# Shaping a nanobody against a Prunus RNA ligase family protein

The target, an RNA ligase/cyclic nucleotide phosphodiesterase family protein from Prunus: MENSVQDTLEELLESKDERQTYSLWAIPTDDVSCRIKKLMEGLRAEFGGPKIEPHITLTGSIRMSPDDVLNKFEALEDPIQGYVPKVEAVITRRSYYQCVCILFQQPYFKKMYEILDYCCRHFDMFSHDLPHLALLYGNLTEEKRKRAQEKVSILDESITDLSFPIASVALYKTNYQDKTLKSWEKIAQKILRPR

The starting binder, a 120-residue nanobody: QVQLQESGGGLVQAGGSLRLSCAASGSFNFIFSTGWYRQAPGKEREFVAGIYFNGNTSYADSVKGRFTISRDNDTVYLQMNSLKPEDTAVYYCAAAIILRGSGSYGDSYWGQGTQVTVSS

Here is the predicted structure of the unmutated complex.
Amino acid sequence: MENSVQDTLEELLESKDERQTYSLWAIPTDDVSCRIKKLMEGLRAEFGGPKIEPHITLTGSIRMSPDDVLNKFEALEDPIQGYVPKVEAVITRRSYYQCVCILFQQPYFKKMYEILDYCCRHFDMFSHDLPHLALLYGNLTEEKRKRAQEKVSILDESITDLSFPIASVALYKTNYQDKTLKSWEKIAQKILRPR
Amino acid sequence: QVQLQESGGGLVQAGGSLRLSCAASGSFNFIFSTGWYRQAPGKEREFVAGIYFNGNTSYADSVKGRFTISRDNDTVYLQMNSLKPEDTAVYYCAAAIILRGSGSYGDSYWGQGTQVTVSS
Repeated sequence: MENSVQDTLEELLESKDERQTYSLWAIPTDDVSCRIKKLMEGLRAEFGGPKIEPHITLTGSIRMSPDDVLNKFEALEDPIQGYVPKVEAVITRRSYYQCVCILFQQPYFKKMYEILDYCCRHFDMFSHDLPHLALLYGNLTEEKRKRAQEKVSILDESITDLSFPIASVALYKTNYQDKTLKSWEKIAQKILRPR
Repeated sequence: QVQLQESGGGLVQAGGSLRLSCAASGSFNFIFSTGWYRQAPGKEREFVAGIYFNGNTSYADSVKGRFTISRDNDTVYLQMNSLKPEDTAVYYCAAAIILRGSGSYGDSYWGQGTQVTVSS
């Protein structure tokens, strides 16, 4: 099967060079993640939507080959440097990926934006979005979005007092055509050292 | 409330130049980043150029060497040189803006767009 072997090799080489879509995520500590997952589960029970892994996107929609994105990720230095975001507010937006989300307090010296700037430039990307953590994905009416926002306070009344320590940064392969998120895959992760 | 207003679009011959402006107005504390995007009829909106609060810039490959983004106070400019018919599109500015007040949160804002037409 000489032609079959050659065709398989060509498919492997093309797959390695093919650009795919990735995101760089900041991942909170396990206790915060568990708390956020319970909140998300309560929201999904009433409003639907896919299961989301808790995260702050540091750089999204990265288009690179698998080898290039891994090399960039391995070269990335700790972008967090011990910074601990704090919750500012829970808000709603019309955007599917930000239907209900947490916004974070801005530091004195715009630290969170310096982190995003560093990460975006490292991956040759640009962002005009603000740092956030999505609690619910969806296309809800304005009335349902308001009810979802109110539900957050019922499900976790102290959420706006939460500090958000970051345990790791992770590289995820994403597919925006997959609304179930089942094809979304963690490719690599760097555990950040305590400060 | 924050508003972004684009200006400077128009009709130009291939090889010509235009300068777009994006002015931010309203009650806000800080502009983190401003980007230019464009959308041609029947096509997806695409990134053109962006500038961060610290002056760092980014450009799409298709415009590198021809377009230059800059900022003066709350106004961002896009100098477009050596224009080609394929640059024809509606150009939008978008910015991440931190609102004034207690807490430090804000949103992404978009302008209404300005038409750029490059004739051959």

The site on the target includes a helix bearing Y113, D117 and R121, the following loop with F126, S127 and H128, and a patch around R93. The nanobody meets it with its three binding loops (CDR1, CDR2 and CDR3) and some framework residues. Numbering runs sequentially along each chain and follows no antibody scheme.

All structures and outcomes here are computed, and none has been measured. Each candidate is made from the best design so far, called the baseline, and compared with it.

## CDR3 and the target's R93

What does reversing a charge with D107K do? The binder's D107 lies against target R93 and forms a salt bridge with it.

Result: The candidate ranks lower, and the starting design remains the baseline. The lysine only grazes target L130. The likely cost is the lost salt bridge, perhaps compounded by placing a positive charge near an arginine.

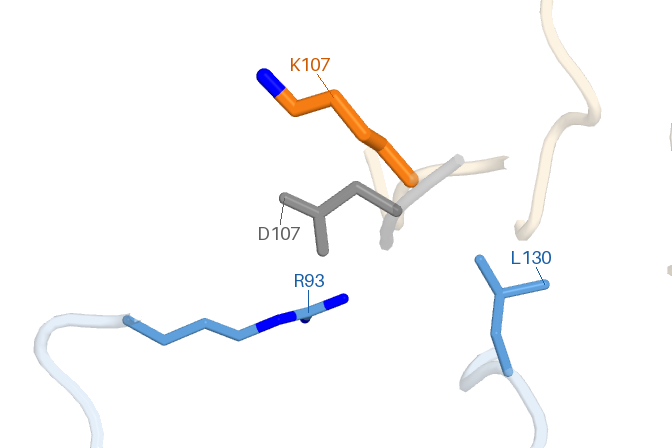
D107K near target R93 and L130, with the old side chain in gray, the new one in orange and target residues in blue. Each close-up shows one of several predicted models, with close polar atoms joined by dashes; a bond that most other predictions lack is treated as absent in the text.

## CDR2 along the helix

How do N54T and S58I fare together? In the binder, N54 hydrogen-bonds to target D117, while S58 rests on target F126.

Result: The pair is predicted to be beneficial and enters the baseline. T54 keeps the hydrogen bond and also packs against target D117, while I58 settles on target R121. Binder Y37 gains contact with target F126, though binder S108 loses its bond to target D129. Added packing along the helix may explain the gain, but neither substitution can be credited alone.

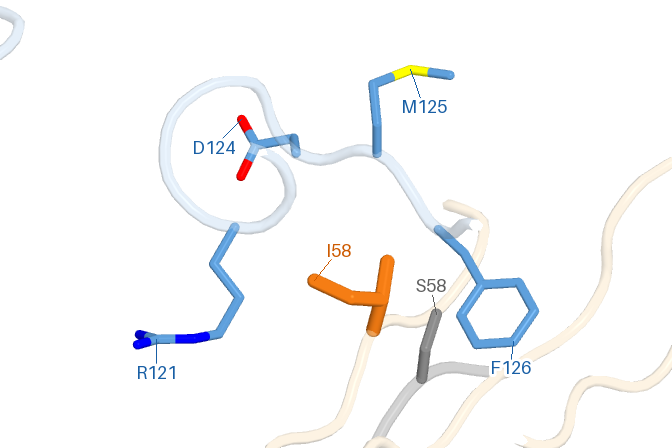
S58I with target R121, D124, M125 and F126.

What happens when Y52F removes a hydroxyl? The binder's Y52 touches target D117, R121 and F126, and hydrogen-bonds to the backbone of target M125 and S127.

Result: The modelled interaction gets stronger, so F52 is carried forward. The ring gives up those hydrogen bonds but keeps its packing partners and adds target C120. In CDR3, A96 gains a backbone bond with target H128, and S108 regains its bond to target D129. A purely nonpolar ring may sit more comfortably between helix and loop, since a buried hydroxyl must pay for shedding its water.

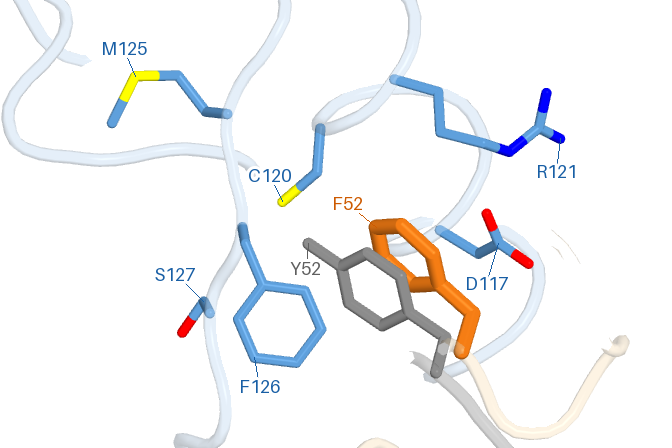
Y52F among target D117, C120, R121, M125, F126 and S127.

What comes of introducing two asparagines, G50N and F53N? The binder's G50 makes only glancing contact with target F126, and its F53 lies on target Y113 and E114.

Result: This candidate ranks far lower and is set aside. It has no reliable predicted placement, so there are no new contacts to read. Lost aromatic packing, crowding near target F126, or both could be responsible.

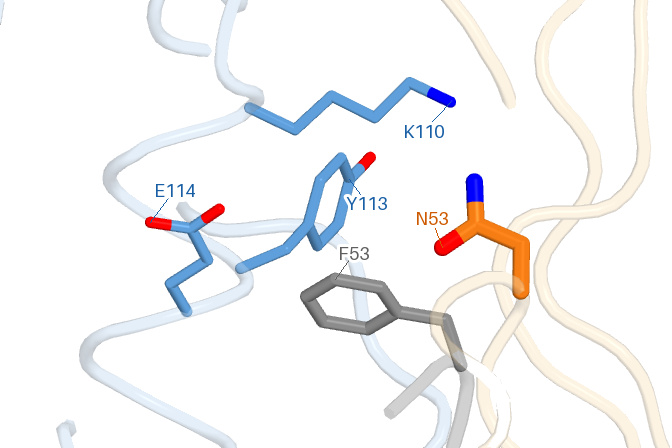
F53N beside target K110, Y113 and E114.

## CDR1 and CDR2 around the target's Y113 and F126

How does the interface respond to G35Q? The binder's G35, in CDR1, has no side chain and just brushes target F126.

Result: The substitution is computed to be strongly unfavorable, and glycine stays. The prediction no longer settles on a trustworthy complex. One plausible reading is that glutamine needs more room than the target loop leaves.

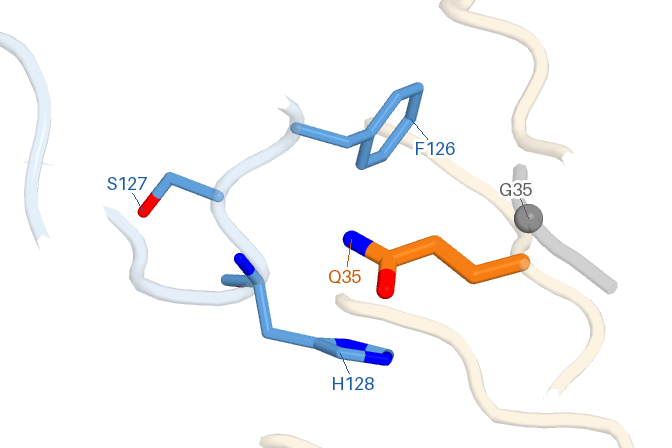
G35Q next to target F126, S127 and H128.

What about trading a ring for a branched chain with F32L? The binder's F32 contacts target F109, K110 and Y113.

Result: F32L ranks higher and joins the baseline. Leucine retains target K110 and Y113 while letting go of F109. Binder N56 now packs against target D117, and CDR3 rearranges its bonds, with S108 gaining one to target H128 and losing one to target D129. The smaller side chain may let neighboring residues seat better, although these mixed changes offer no clear explanation.

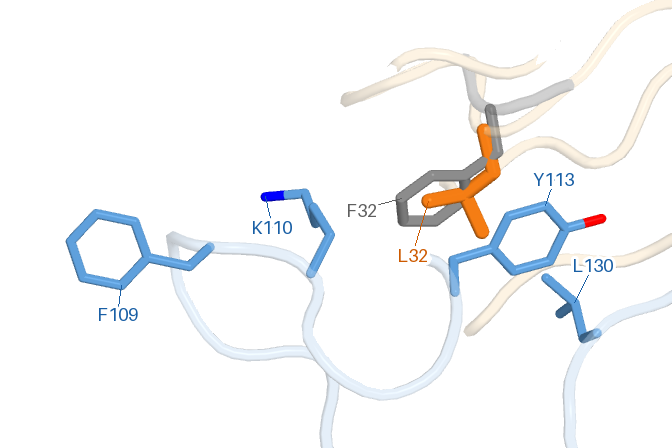
F32L with target F109, K110, Y113 and L130.

Where does combining G35L with F53S lead? Binder G35 sits at the very edge of contact with target F126, while binder F53 now covers target K110, Y113 and E114.

Result: The combination is predicted to be highly deleterious and is dropped. No dependable binding geometry emerges. Leucine may crowd the target loop, and serine cannot cover the helix as a ring does, but their effects cannot be separated here.

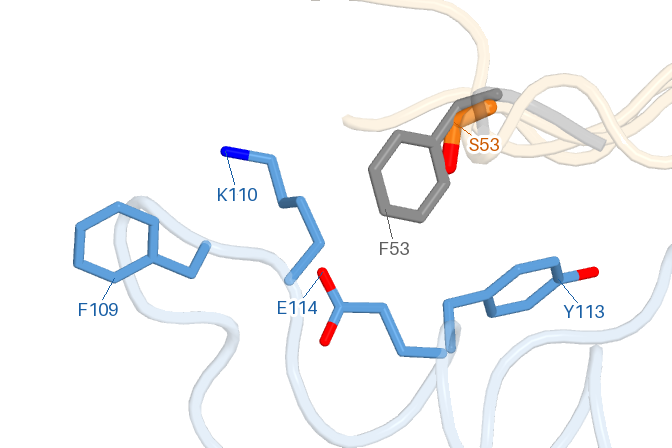
F53S, overlaid on the earlier design's pose, with target F109, K110, Y113 and E114.

What does F52V change? The binder's F52 spans target Y113, D117, C120 and F126.

Result: The modelled interaction gets weaker, and the baseline keeps phenylalanine. Valine reaches target Y113 and D117 but loses C120 and F126, and binder T54 loses its hydrogen bond to target D117. Valine is probably too short to bridge helix and loop as both aromatic residues do.

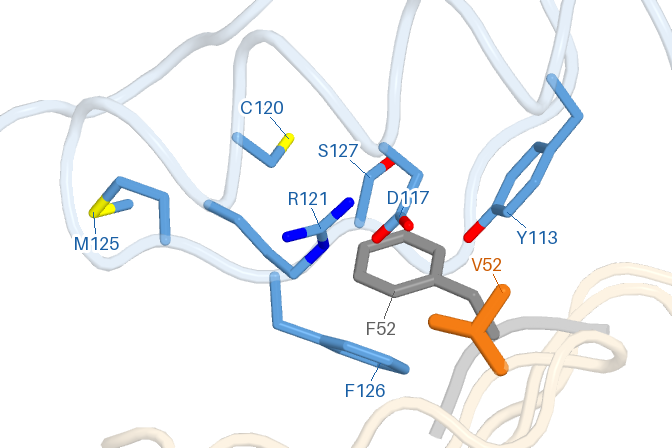
F52V among target Y113, D117, C120 and F126 and their neighbors.

How does T54S, the removal of a methyl group, play out? The binder's T54 hydrogen-bonds to target D117.

Result: Serine is computed to be unfavorable, so threonine remains. The hydrogen bond survives, but binder F30 loses contact with target K110, and binder F52 and F53 both come off target Y113. Threonine's branching may help hold CDR2 in shape, an effect that its own contact does not reveal.

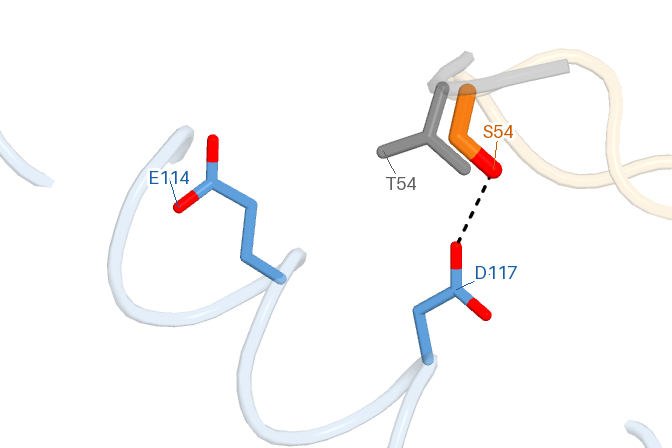
T54S beside target E114 and D117.

What follows from adding a charge with L32K? The binder's L32 leans on target K110 and Y113.

Result: The candidate ranks lower, leaving leucine in place. Lysine keeps target Y113 and forms a salt bridge with target D117, but binder S33 and F52 lose their contacts with that tyrosine. The new ion pair apparently does not repay the disturbance around it.

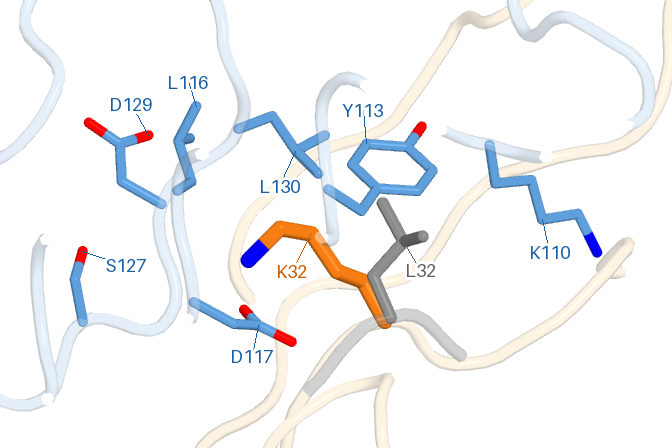
L32K with target K110, Y113, L116 and D117 and nearby loop residues.

What is the effect of S33L? The binder's S33 nestles against target Y113 and F126, hydrogen-bonding to that tyrosine and to the backbone of target S127.

Result: S33L is predicted to be very harmful and is not kept. Leucine touches target Y113, F126 and H128 but makes neither hydrogen bond. Farther off, binder A96 loses target H128, and binder G106 loses its bond to target R93. Lost polar contacts and excess bulk probably both contribute.

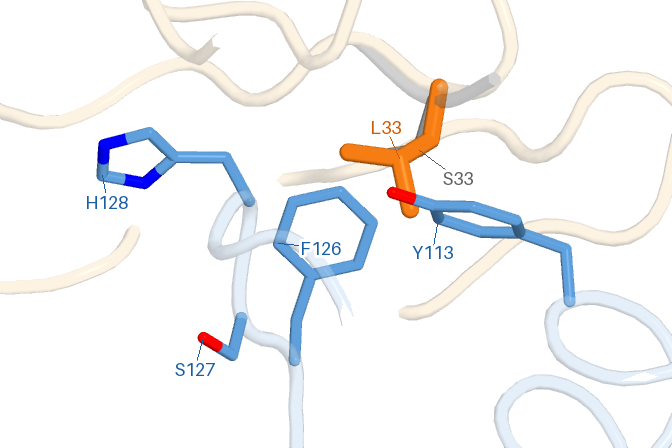
S33L amid target Y113, F126, S127 and H128.

And how does S33V compare with the baseline? It replaces the same serine, with its bonds to target Y113 and the target S127 backbone.

Result: Valine ranks lower, and serine stays. Like leucine, it contacts target Y113, F126 and H128 without the hydrogen bonds, and binder S108 loses its bonds to target H128. Together the variants suggest that the hydroxyl matters and that greater bulk adds to the penalty.

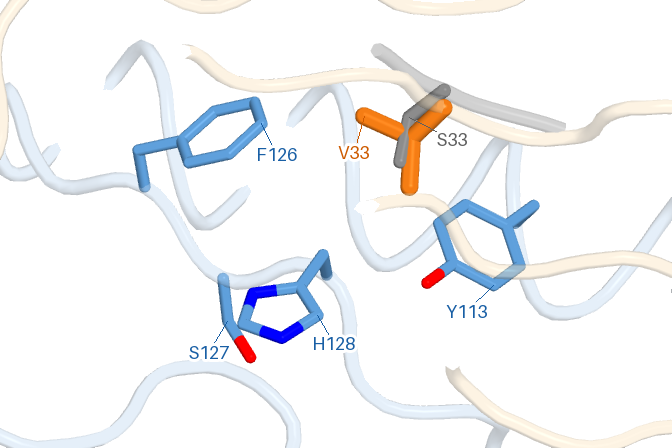
S33V amid target Y113, F126, S127 and H128.

## Along the target loop from D124 to D129

What do G35V and S108R do as a pair? Binder G35 skims target F126, while binder S108 packs against target H128 and hydrogen-bonds to its backbone and side chain.

Result: The pair is predicted to be deleterious, and neither substitution is retained. V35 contacts target F126 and H128, while R108 lies along target H128 and forms a salt bridge with target D129. The serine's bonds are gone, as is the bond from binder S33 to target S127. Those losses may outweigh the additions, though either substitution could be the cause.

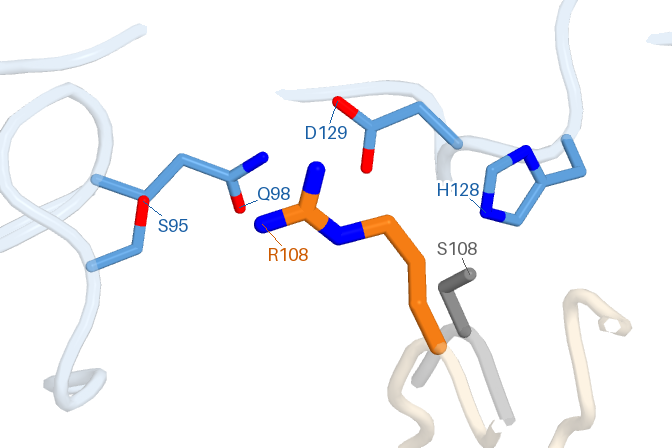
S108R with target S95, Q98, H128 and D129.

What happens with a polar side chain at position 58, as in I58Q? The binder's I58 rests against target R121 and M125.

Result: I58Q is predicted to be neutral, and the baseline is unchanged. Glutamine shifts to target D124 and F126, and binder A96 gains a backbone bond with target H128. One set of contacts seems to stand in for the other.

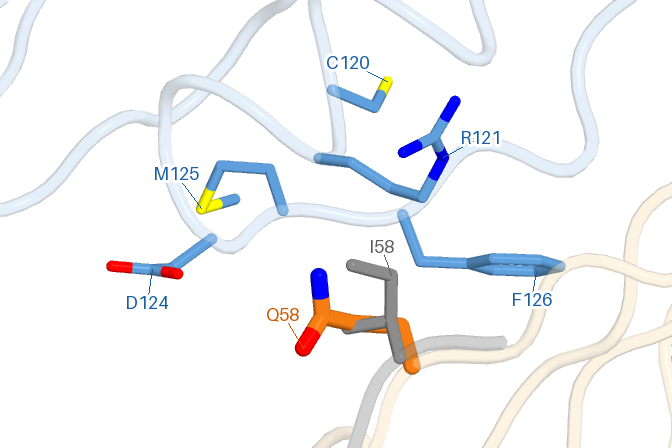
I58Q near target C120, R121, D124, M125 and F126.

How does a candidate carrying G35R and F52P fare? Binder G35 scarcely reaches target F126, whereas binder F52 packs against target Y113, D117, C120 and F126.

Result: It ranks far lower and is discarded, with no convincing arrangement of the complex. Arginine may be too large for position 35, while proline removes the bridging ring and could distort CDR2. The share of each is unknown.

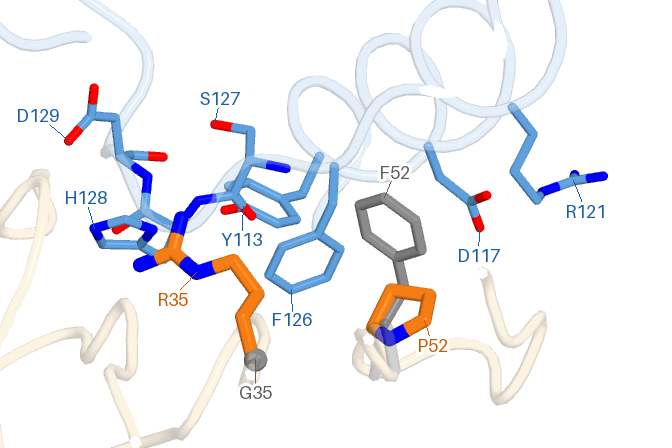
F52P and G35R, overlaid on the earlier design's pose, with target Y113, D117, R121 and F126 through D129.

What does shortening a side chain with I58V do? The binder's isoleucine contacts target R121 and M125.

Result: The substitution is predicted to be harmless but brings no gain, so I58 stays. Valine keeps both partners, and binder A96 adds contact with target D129. Isoleucine's extra carbon appears dispensable.

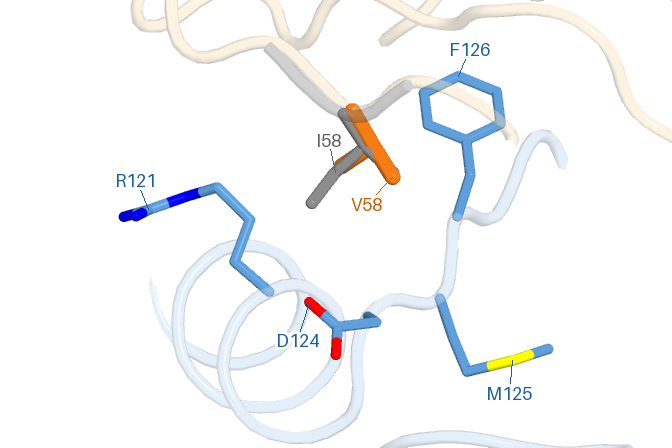
I58V near target R121, D124, M125 and F126.

## The whole interface

The best design carries F32L, Y52F, N54T and S58I. It ranks far higher than the start, and its interface is predicted with confidence.

Its sequence: QVQLQESGGGLVQAGGSLRLSCAASGSFNFILSTGWYRQAPGKEREFVAGIFFTGNTIYADSVKGRFTISRDNDTVYLQMNSLKPEDTAVYYCAAAIILRGSGSYGDSYWGQGTQVTVSS

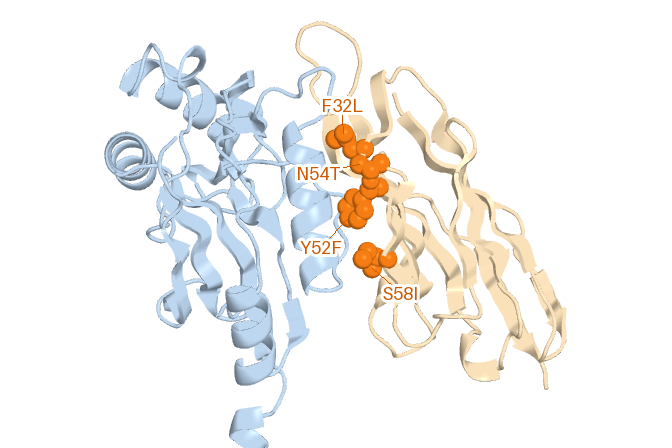
The final complex, with the target in pale blue, the binder in pale orange and side chains that differ from the start as orange spheres.

Along the target helix, the predictions favor nonpolar packing supported by well-placed hydrogen bonds. Binder position 52 does best with phenylalanine, which bridges target Y113 and F126, and position 32 prefers leucine to phenylalanine or lysine. Binder T54 and N56 bond to target D117, with threonine favored over serine at 54. Binder F53 covers the helix and looks worth keeping, although it is only ever replaced alongside another substitution.

At the target loop, the predictions favor small binder residues: serine at 33 for its hydrogen bonds, and glycine at 35, apparently for clearance. Binder Y37, A94, A96, S108 and W110 surround target H128, though none is tested alone. Binder position 58 is permissive, accepting isoleucine, valine or glutamine about equally, while position 107 favors aspartate over lysine opposite target R93.

The changes to avoid, on these predictions, are bulk at binder positions 33 and 35, loss of the ring at 52, and a positive charge at 32 or 107. A new salt bridge is not enough by itself here: both candidates that gain one also lose existing contacts and rank lower.